Interviewer: An arginine juts from a loop at this site, between a helical patch and a strand hairpin tipped with prolines. It belongs to a DNA-binding HxlR family transcriptional regulator from Alphaproteobacteria.

The target sequence is MPAPARNTYSQADRAKAESYKARDYPENVDPAIERLVRNMMSGFADKWTVVILDTLWDGGTLRFSELARQVTGISQKMLTQTLKRMERDGLVIRELHPSVPPKVEYSLSPLGLTLGAAFCNVWVWALENHEAVAAARVEFDGDRD

The starting minibinder is SLEKALDRYLRLRSLAAITLTENDSSEDQIDFVLSLLDQIYLAYLANGGKGFSQYKDSLRDIFMSKVGEYQDPEEYGFDFDFDDD

Predicted structure:
């Protein structure tokens, strides 16, 4: 995963995001916090959330119409709903610009950048292991029917 | 064309008003969204119908950002990307 867009994200925000790579798992986590985190993870790991994170990471600030074109296969309704959820979670900043005509732009918040960086390791794992996964799928489908 | 632009604007304006009312948006929020759609159309007219691509992109941006969680007009045959003329 390449570095976040330099013309959009400050050096400080980029450095904070990079600090989330290769972190140790904390010990003795409060069970109530673990339940909260588990509940949040279904949204964070959502297919469209991950793709939108990647798209804004690469593109910086994008209009809705640009996101709709770049996120292949998403419906406009799903894009709106996902962006709203990401905004509610503090991952995305939505800005209405009162230009003539007005436009709406989206970018990652500093928190969103840290989540994007955290997902980088999962992406690298998938790139490195795609052949093993494909082989397992063939074995499952061909031998078991 | 100016006729197609007016048609698209009027349809989206009506749909936004109805949809936001049905989903309990405040009167102030509804008025704000409608004013943004009005500004887009009036800017297009003031520019003599030039800036057609920006007009279409702005309609999509505003409508989908403000109304699109409830209603996507393209599911019913509306075409934000009308080409013409």
């Amino acid at each position: 995963m390449p570095a976040p867009a330099r013309n959009t994200y400050s050096q400080a925000d980029r450095a904070k995001a990079e600090s989330y790579k290769a972190r140790d798992y904390p010990e003795n986590v409060d069970p109530a916090i673990e339940r909260l985190v588990r509940n949040m993870m279904s949204g964070f790991a959502d297919k469209w959330t991950v793709v939108i994170l990647d798209t804004l990471w690469d593109g910086g600030t994008l209009r809705f119409s640009e996101l709709a074109r770049q996120v292949t296969g998403i419906s406009q309704k799903m894009l709106t709903q996902t962006l709203k959820r990401m905004e509610r979670d503090g991952l995305v900043i939505r800005e209405l610009h009162p230009s003539v005509p007005p436009k709406v732009e989206y970018s990652l918040s500093p928190l969103g950048l840290t989540l994007g960086a955290a997902f980088c390791n999962v992406w690298v794992w998938a790139l490195e292991n795609h052949e093993a996964v494909a082989a397992a799928r063939v074995e499952f489908d061909g031998d078991r029917d | 064309s100016l006729e197609k632009a007016l048609d698209r604007y009027l349809r989206l304006r009506s749909l936004a008003a109805i949809t936001l009312t049905e989903n309990d948006s405040s009167e102030d929020q509804i008025d704000f969204v409608l004013s943004l759609l009005d500004q887009i159309y009036l800017a297009y007219l003031a520019n003599g119908g030039k800036g057609f691509s920006q007009y279409k992109d702005s309609l999509r941006d505003i409508f989908m950002s403000k109304v699109g969680e409830y209603q996507d007009p393209e599911e019913y045959g509306f075409d934000f990307d009308f080409d013409d003329d």

How are changes judged?

Designer: Every structure and outcome here is a computer prediction, with no laboratory measurement behind it. Each step is compared with the running best, and its substitutions are dropped unless I say they stay.

Interviewer: The first step is F32→D/E74→A. Binder F32 rests on target L96, and binder E74 hydrogen-bonds to target Q76.

Designer: It ranks lower. Neither new residue holds a contact, and binder L36 leaves target P102. A charge may suit the greasy L96 patch poorly, but either substitution could be responsible.

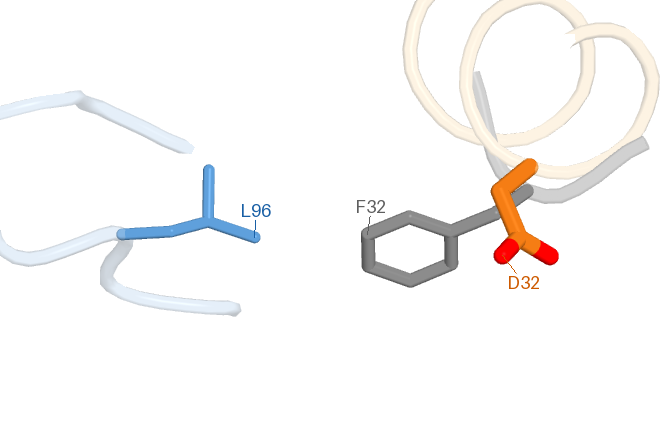
F32→D beside target L96, with the old side chain gray, the new one orange and target residues blue. In every panel, a dashed line is a polar contact in that particular model; a bond that most other predictions lack is treated as absent in the text.

Interviewer: What about Q54→F/D61→V? Binder Q54 grazes target P101. Binder D61 forms a salt bridge with that arginine, target R63, and contacts target V104 and the backbone of target S65.

Designer: Predicted binding is much weaker, with no reliable pose. Valine can neither pair with a charge nor hydrogen-bond through its side chain, so I suspect the loss of D61.

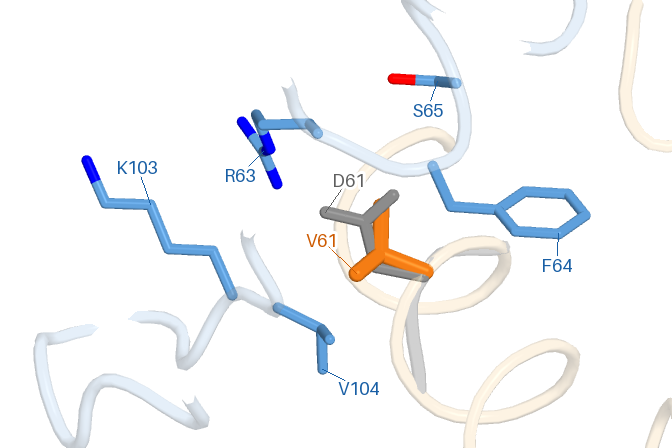
D61→V, laid onto the earlier pose, near target R63, S65 and V104.

Interviewer: Next is R60→I/E74→K. Binder R60 lies against target F64 and S65, and both old residues hydrogen-bond to target Q76.

Designer: This underperforms badly in silico, and its placement is uncertain. Isoleucine lacks arginine's reach and polar tip, while lysine reverses a charge. Either could matter.

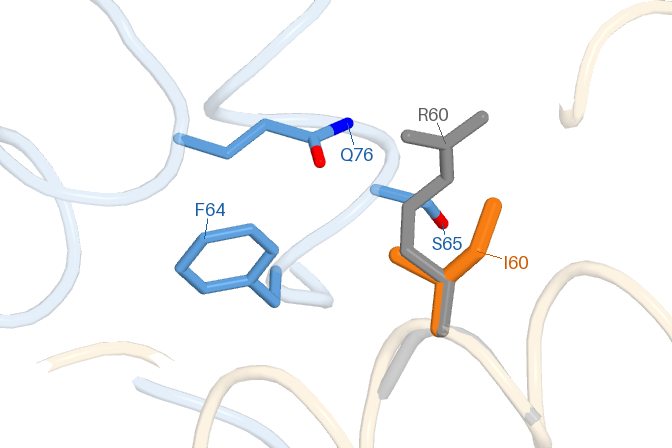
R60→I with target F64, S65 and Q76.

Interviewer: And F32→M/Q54→M, at the binder positions touching target L96 and skimming target P101?

Designer: The pair is predicted to be harmless, with no real gain. Binder M32 loses L96 while M54 settles against P101. Perhaps those cancel, or neither contact counts for much.

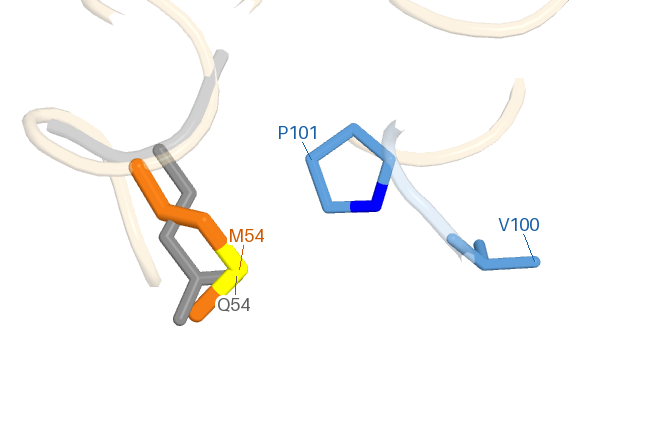
Q54→M near target V100 and P101.

Interviewer: Take S58→R/D61→N. Binder S58 hydrogen-bonds to target R63 and the P102 backbone, and touches P101. Binder D61 pairs with R63.

Designer: It ranks far lower, without a dependable pose. A negative charge disappears and a bulky positive one arrives beside target R63, which probably makes the two surfaces incompatible.

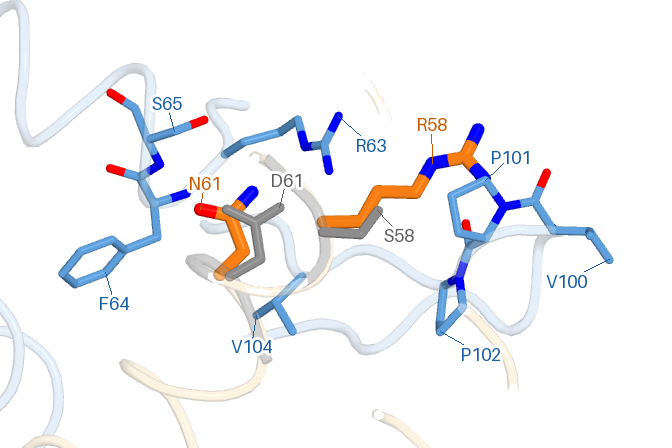
S58→R/D61→N, laid onto the earlier pose, around target R63, S65, P101 and P102.

Interviewer: Now A43→S/S58→N. Binder A43 just reaches target V100, and S58 has those same hydrogen bonds.

Designer: It outperforms the start in silico, and both stay. Binder S43 meets target P101, though N58 only brushes R63 and P101. Binder Q39 gains target P102, and binder S65 hydrogen-bonds to target R94. The fit against the prolines may improve, but I cannot credit either substitution alone.

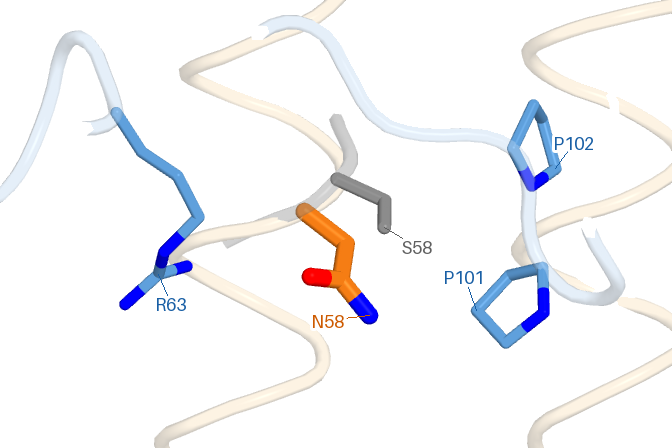
S58→N with target R63, P101 and P102.

Interviewer: How does Q39→M/S65→Y fare? Binder Q39 leans on target P102, and binder S65 touches target V104 besides bonding to R94.

Designer: The ranking holds level. Methionine keeps P102, and tyrosine spreads over target R94, L96 and V104. There is apparently room for a ring, whose packing may offset the lost hydrogen bond.

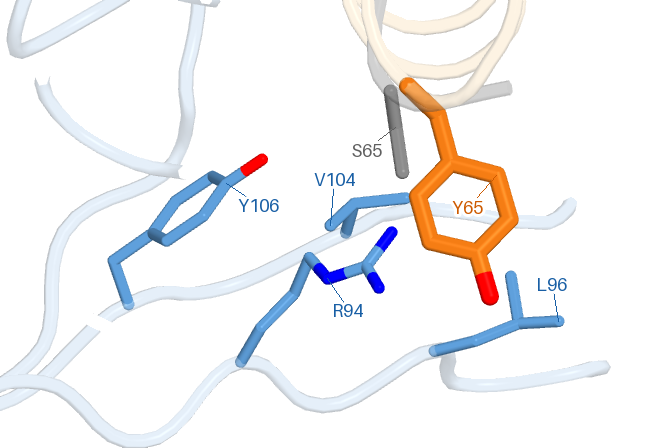
S65→Y against target R94, L96, V104 and Y106.

Interviewer: In the binder's tail, consider E74→T/E75→D. E74 now only grazes target Q76, while E75 forms a salt bridge with target K77.

Designer: Predicted binding is about the same. Threonine still grazes Q76, and the shorter aspartate loses K77, suggesting that this bridge is dispensable.

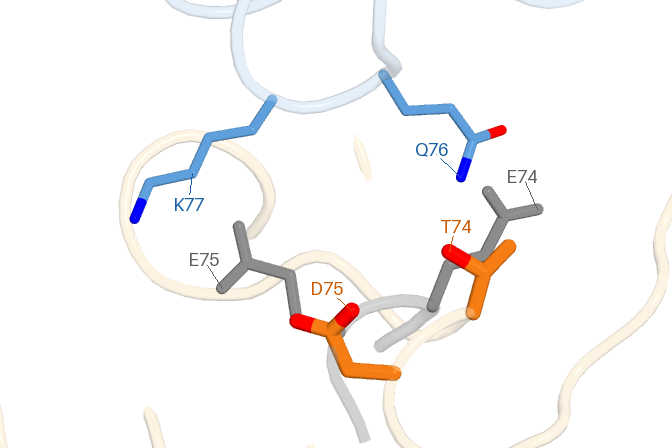
E74→T/E75→D near target Q76 and K77.

Interviewer: What of L36→V/I62→A? Binder L36 sits on target L96 and P102. Binder I62 lightly touches both, plus target V104.

Designer: That is predicted to be very harmful, and no trustworthy pose emerges. Shrinking both side chains probably leaves a hollow against the hairpin, or between the binder's own helices.

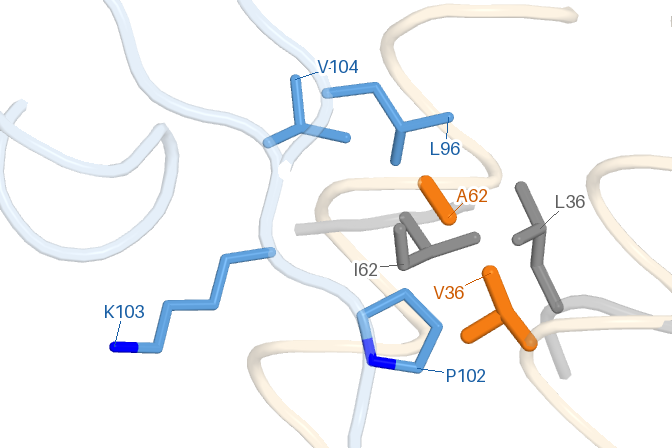
L36→V/I62→A facing target L96, P102 and V104.

Interviewer: Then D57→L/D81→Q. Binder D57 pairs with target R63 and R69 and touches target S65. Binder D81 has no lasting contact.

Designer: It ranks much lower, with the docking unresolved. Leucine offers the two arginines no countercharge, which seems a likelier cause than the tail substitution.

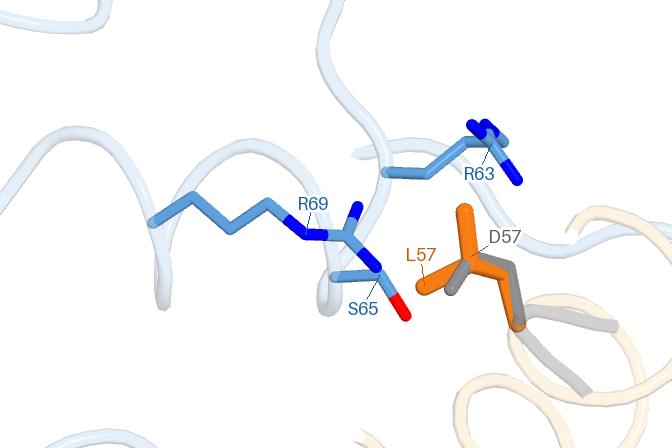
D57→L, laid onto the earlier pose, among target R63, S65 and R69.

Interviewer: And D57→S/M64→I? That changes the same aspartate, along with binder M64, which lies on target F64 and Q76.

Designer: Predicted binding is far weaker, again without a credible pose. Polarity alone may not replace the charge at 57, although the stiffer, branched isoleucine could also fit poorly.

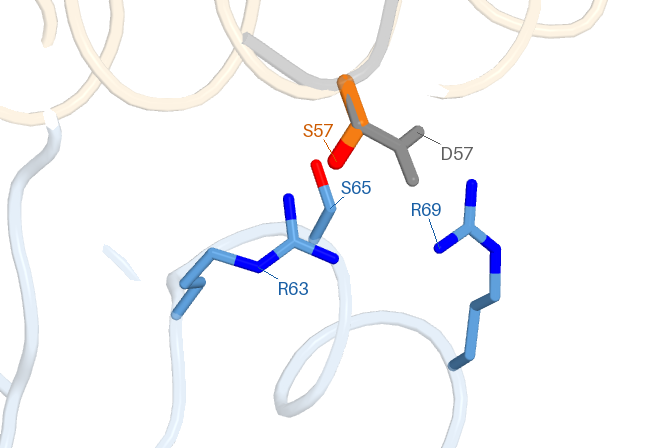
D57→S, laid onto the earlier pose, among target R63, S65 and R69.

Interviewer: In D28→S/F82→A, neither original binder residue keeps a contact with the target.

Designer: The variant ranks higher and becomes the running best. The new residues make no lasting contact either, so the interface does not explain the gain.

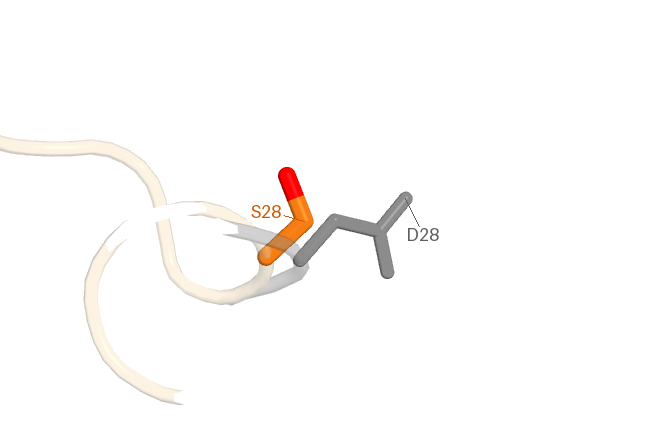
D28→S, with no target residue close enough to draw.

Interviewer: Next comes F32→W/L36→N. Both binder residues touch target L96, and L36 also covers P102.

Designer: It underperforms by a wide margin in silico. Tryptophan keeps L96, but asparagine retains only P102, and binder S43 loses target P101. Added contacts with target R63 do not compensate. Position 36 probably needs leucine's nonpolar bulk, though tryptophan may contribute to the drop.

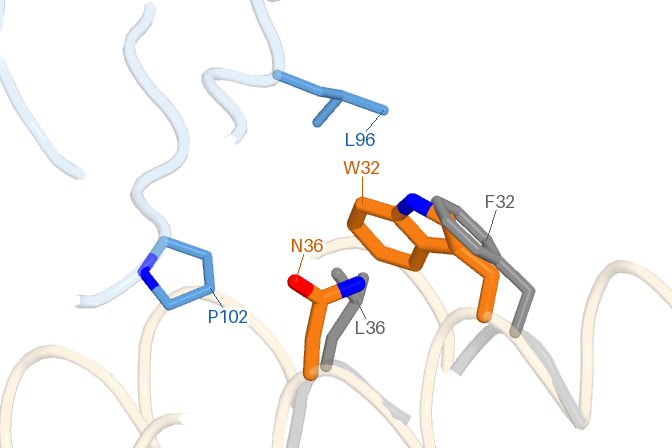
F32→W/L36→N with target L96 and P102.

Interviewer: What about D61→Q/S65→P? Binder D61 pairs with target R63 and hydrogen-bonds to target S65. The binder's own S65 contacts target R94 and V104.

Designer: This is predicted to be severely harmful, leaving no convincing pose. Glutamine removes the charge, and proline probably distorts the binder's third helix.

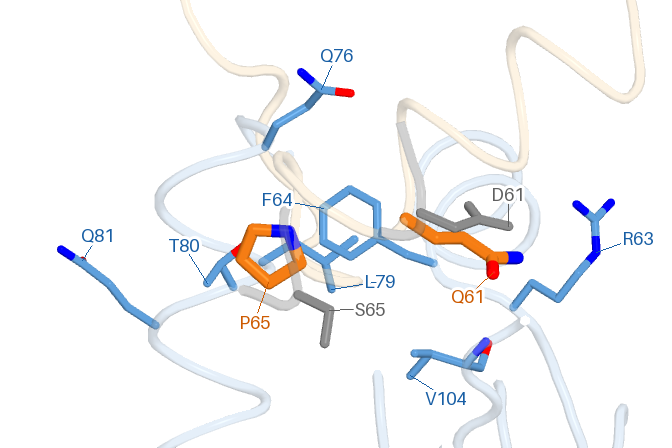
D61→Q/S65→P, laid onto the earlier pose, near target R63, F64, T80 and V104.

Interviewer: Consider Q54→E/K66→L. Binder Q54 now skims target R63, and binder K66 sits near the similarly charged target R94.

Designer: Predicted binding is stronger, so both are carried forward. Binder E54 forms a salt bridge with R63, N58 hydrogen-bonds to it, and L66 just brushes R94. Adding attraction and removing repulsion could both help, and the step does not separate them.

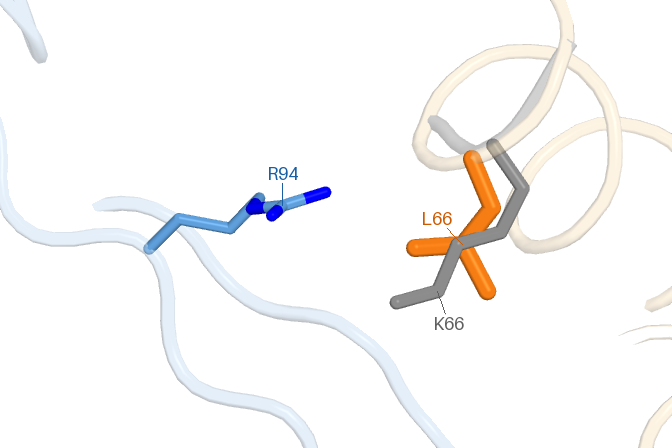
K66→L beside target R94.

Interviewer: And L15→I/D24→N, where neither binder residue steadily touches the target?

Designer: The ranking is essentially unchanged. The replacements also make no steady contact, so these modest changes seem tolerated.

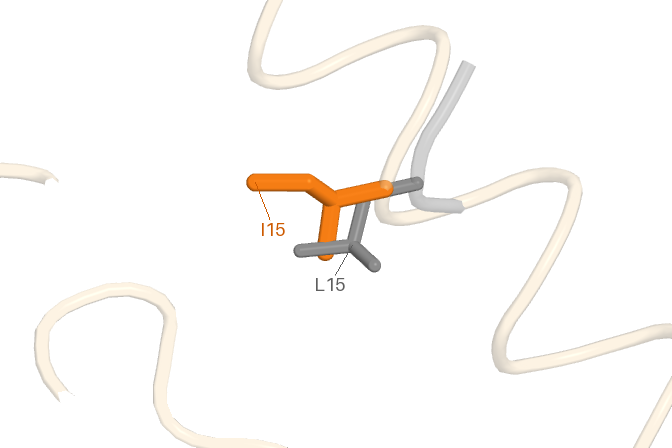
L15→I, with no target residue close enough to draw.

Interviewer: Now N58→D/R60→F. Binder N58 hydrogen-bonds to target R63. Binder R60 touches target F64 and S65 and bonds to Q76, despite lying near the positive R69.

Designer: It ranks far lower. D58 gains a salt bridge with R63, and F60 touches F64 and Q76 but cannot form the hydrogen bond. Backbone-mediated bonds also vanish, from binder D57 to target S65 and binder M64 to target T80. Losing the arginine may unseat the helix, or D58 may crowd nearby acids.

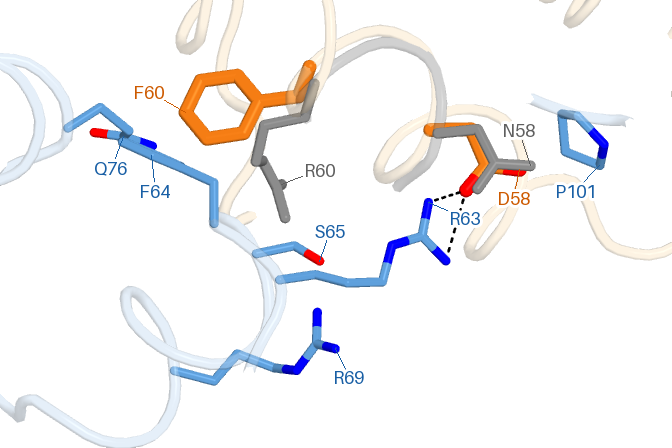
N58→D/R60→F with target R63, F64, S65, R69 and Q76.

Interviewer: How about L36→V/R60→K? Binder L36 covers target L96 and P102, and R60 spans target F64, S65 and Q76.

Designer: It underperforms in silico. Valine loses L96, and binder I40 slips off P102. Lysine keeps F64 and the Q76 bond, yet those same two backbone-mediated bonds disappear. That hints that arginine's shape matters beyond its charge, though valine may share the blame.

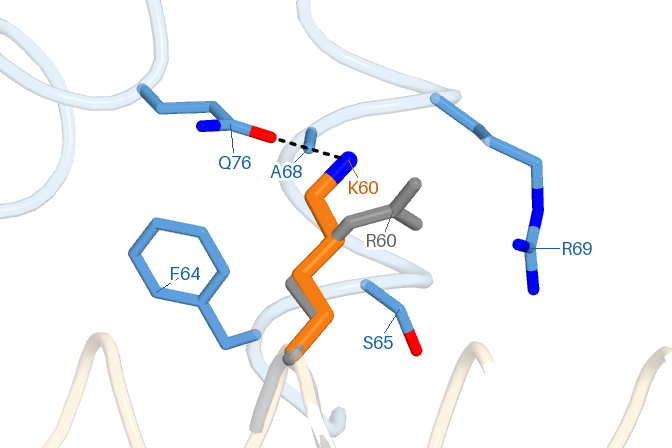
R60→K with target F64, S65, R69 and Q76.

Interviewer: Then D61→S/F80→H. Binder D61 holds target R63 and S65, and binder F80 rests on target Q76.

Designer: Predicted binding is much weaker, and the pose is unreliable. Serine cannot supply the salt bridge. Every replacement of D61 accompanies a large drop, which implicates it, although none comes alone.

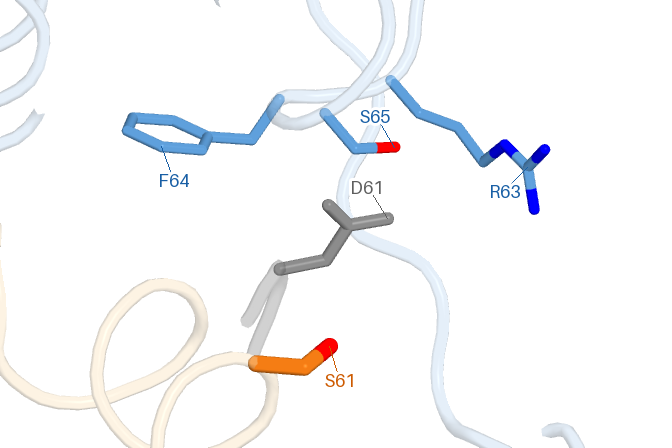
D61→S, laid onto the earlier pose, beside target R63, F64 and S65.

Interviewer: Which design is best overall?

Designer: The one combining A43→S/S58→N, D28→S/F82→A and Q54→E/K66→L. It ranks far above the start, with a confidently predicted interface.

Its sequence is SLEKALDRYLRLRSLAAITLTENDSSESQIDFVLSLLDQIYLSYLANGGKGFSEYKDNLRDIFMSLVGEYQDPEEYGFDFDADDD

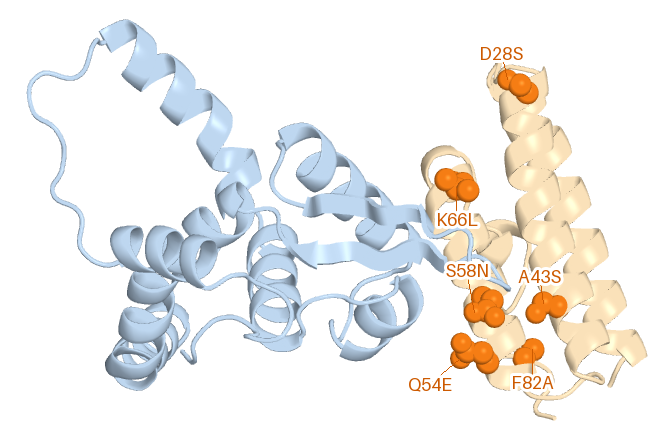
The final complex, with the target pale blue, the binder pale orange and side chains that differ from the start as orange spheres.

Interviewer: So what does this target want from a binder?

Designer: The predictions favor an acidic helix face against target R63, S65 and R69, built on binder D57 and D61 and joined by E54, with a neutral N58 between them. They favor arginine at binder 60, reaching across target F64 to Q76, with M64 alongside. The hairpin's L96 and prolines appear to want full-sized nonpolar partners, especially binder L36, supported by I40 and perhaps I62. Near target R94, they lean toward an uncharged residue at binder 66, and accept serine or tyrosine at 65.

They disfavor neutralizing either aspartate, replacing R60, making position 36 smaller or polar, and putting proline in the contact helix. The tail's salt bridge to target K77 looks optional. Since all substitutions come in pairs, each of these preferences remains an inference.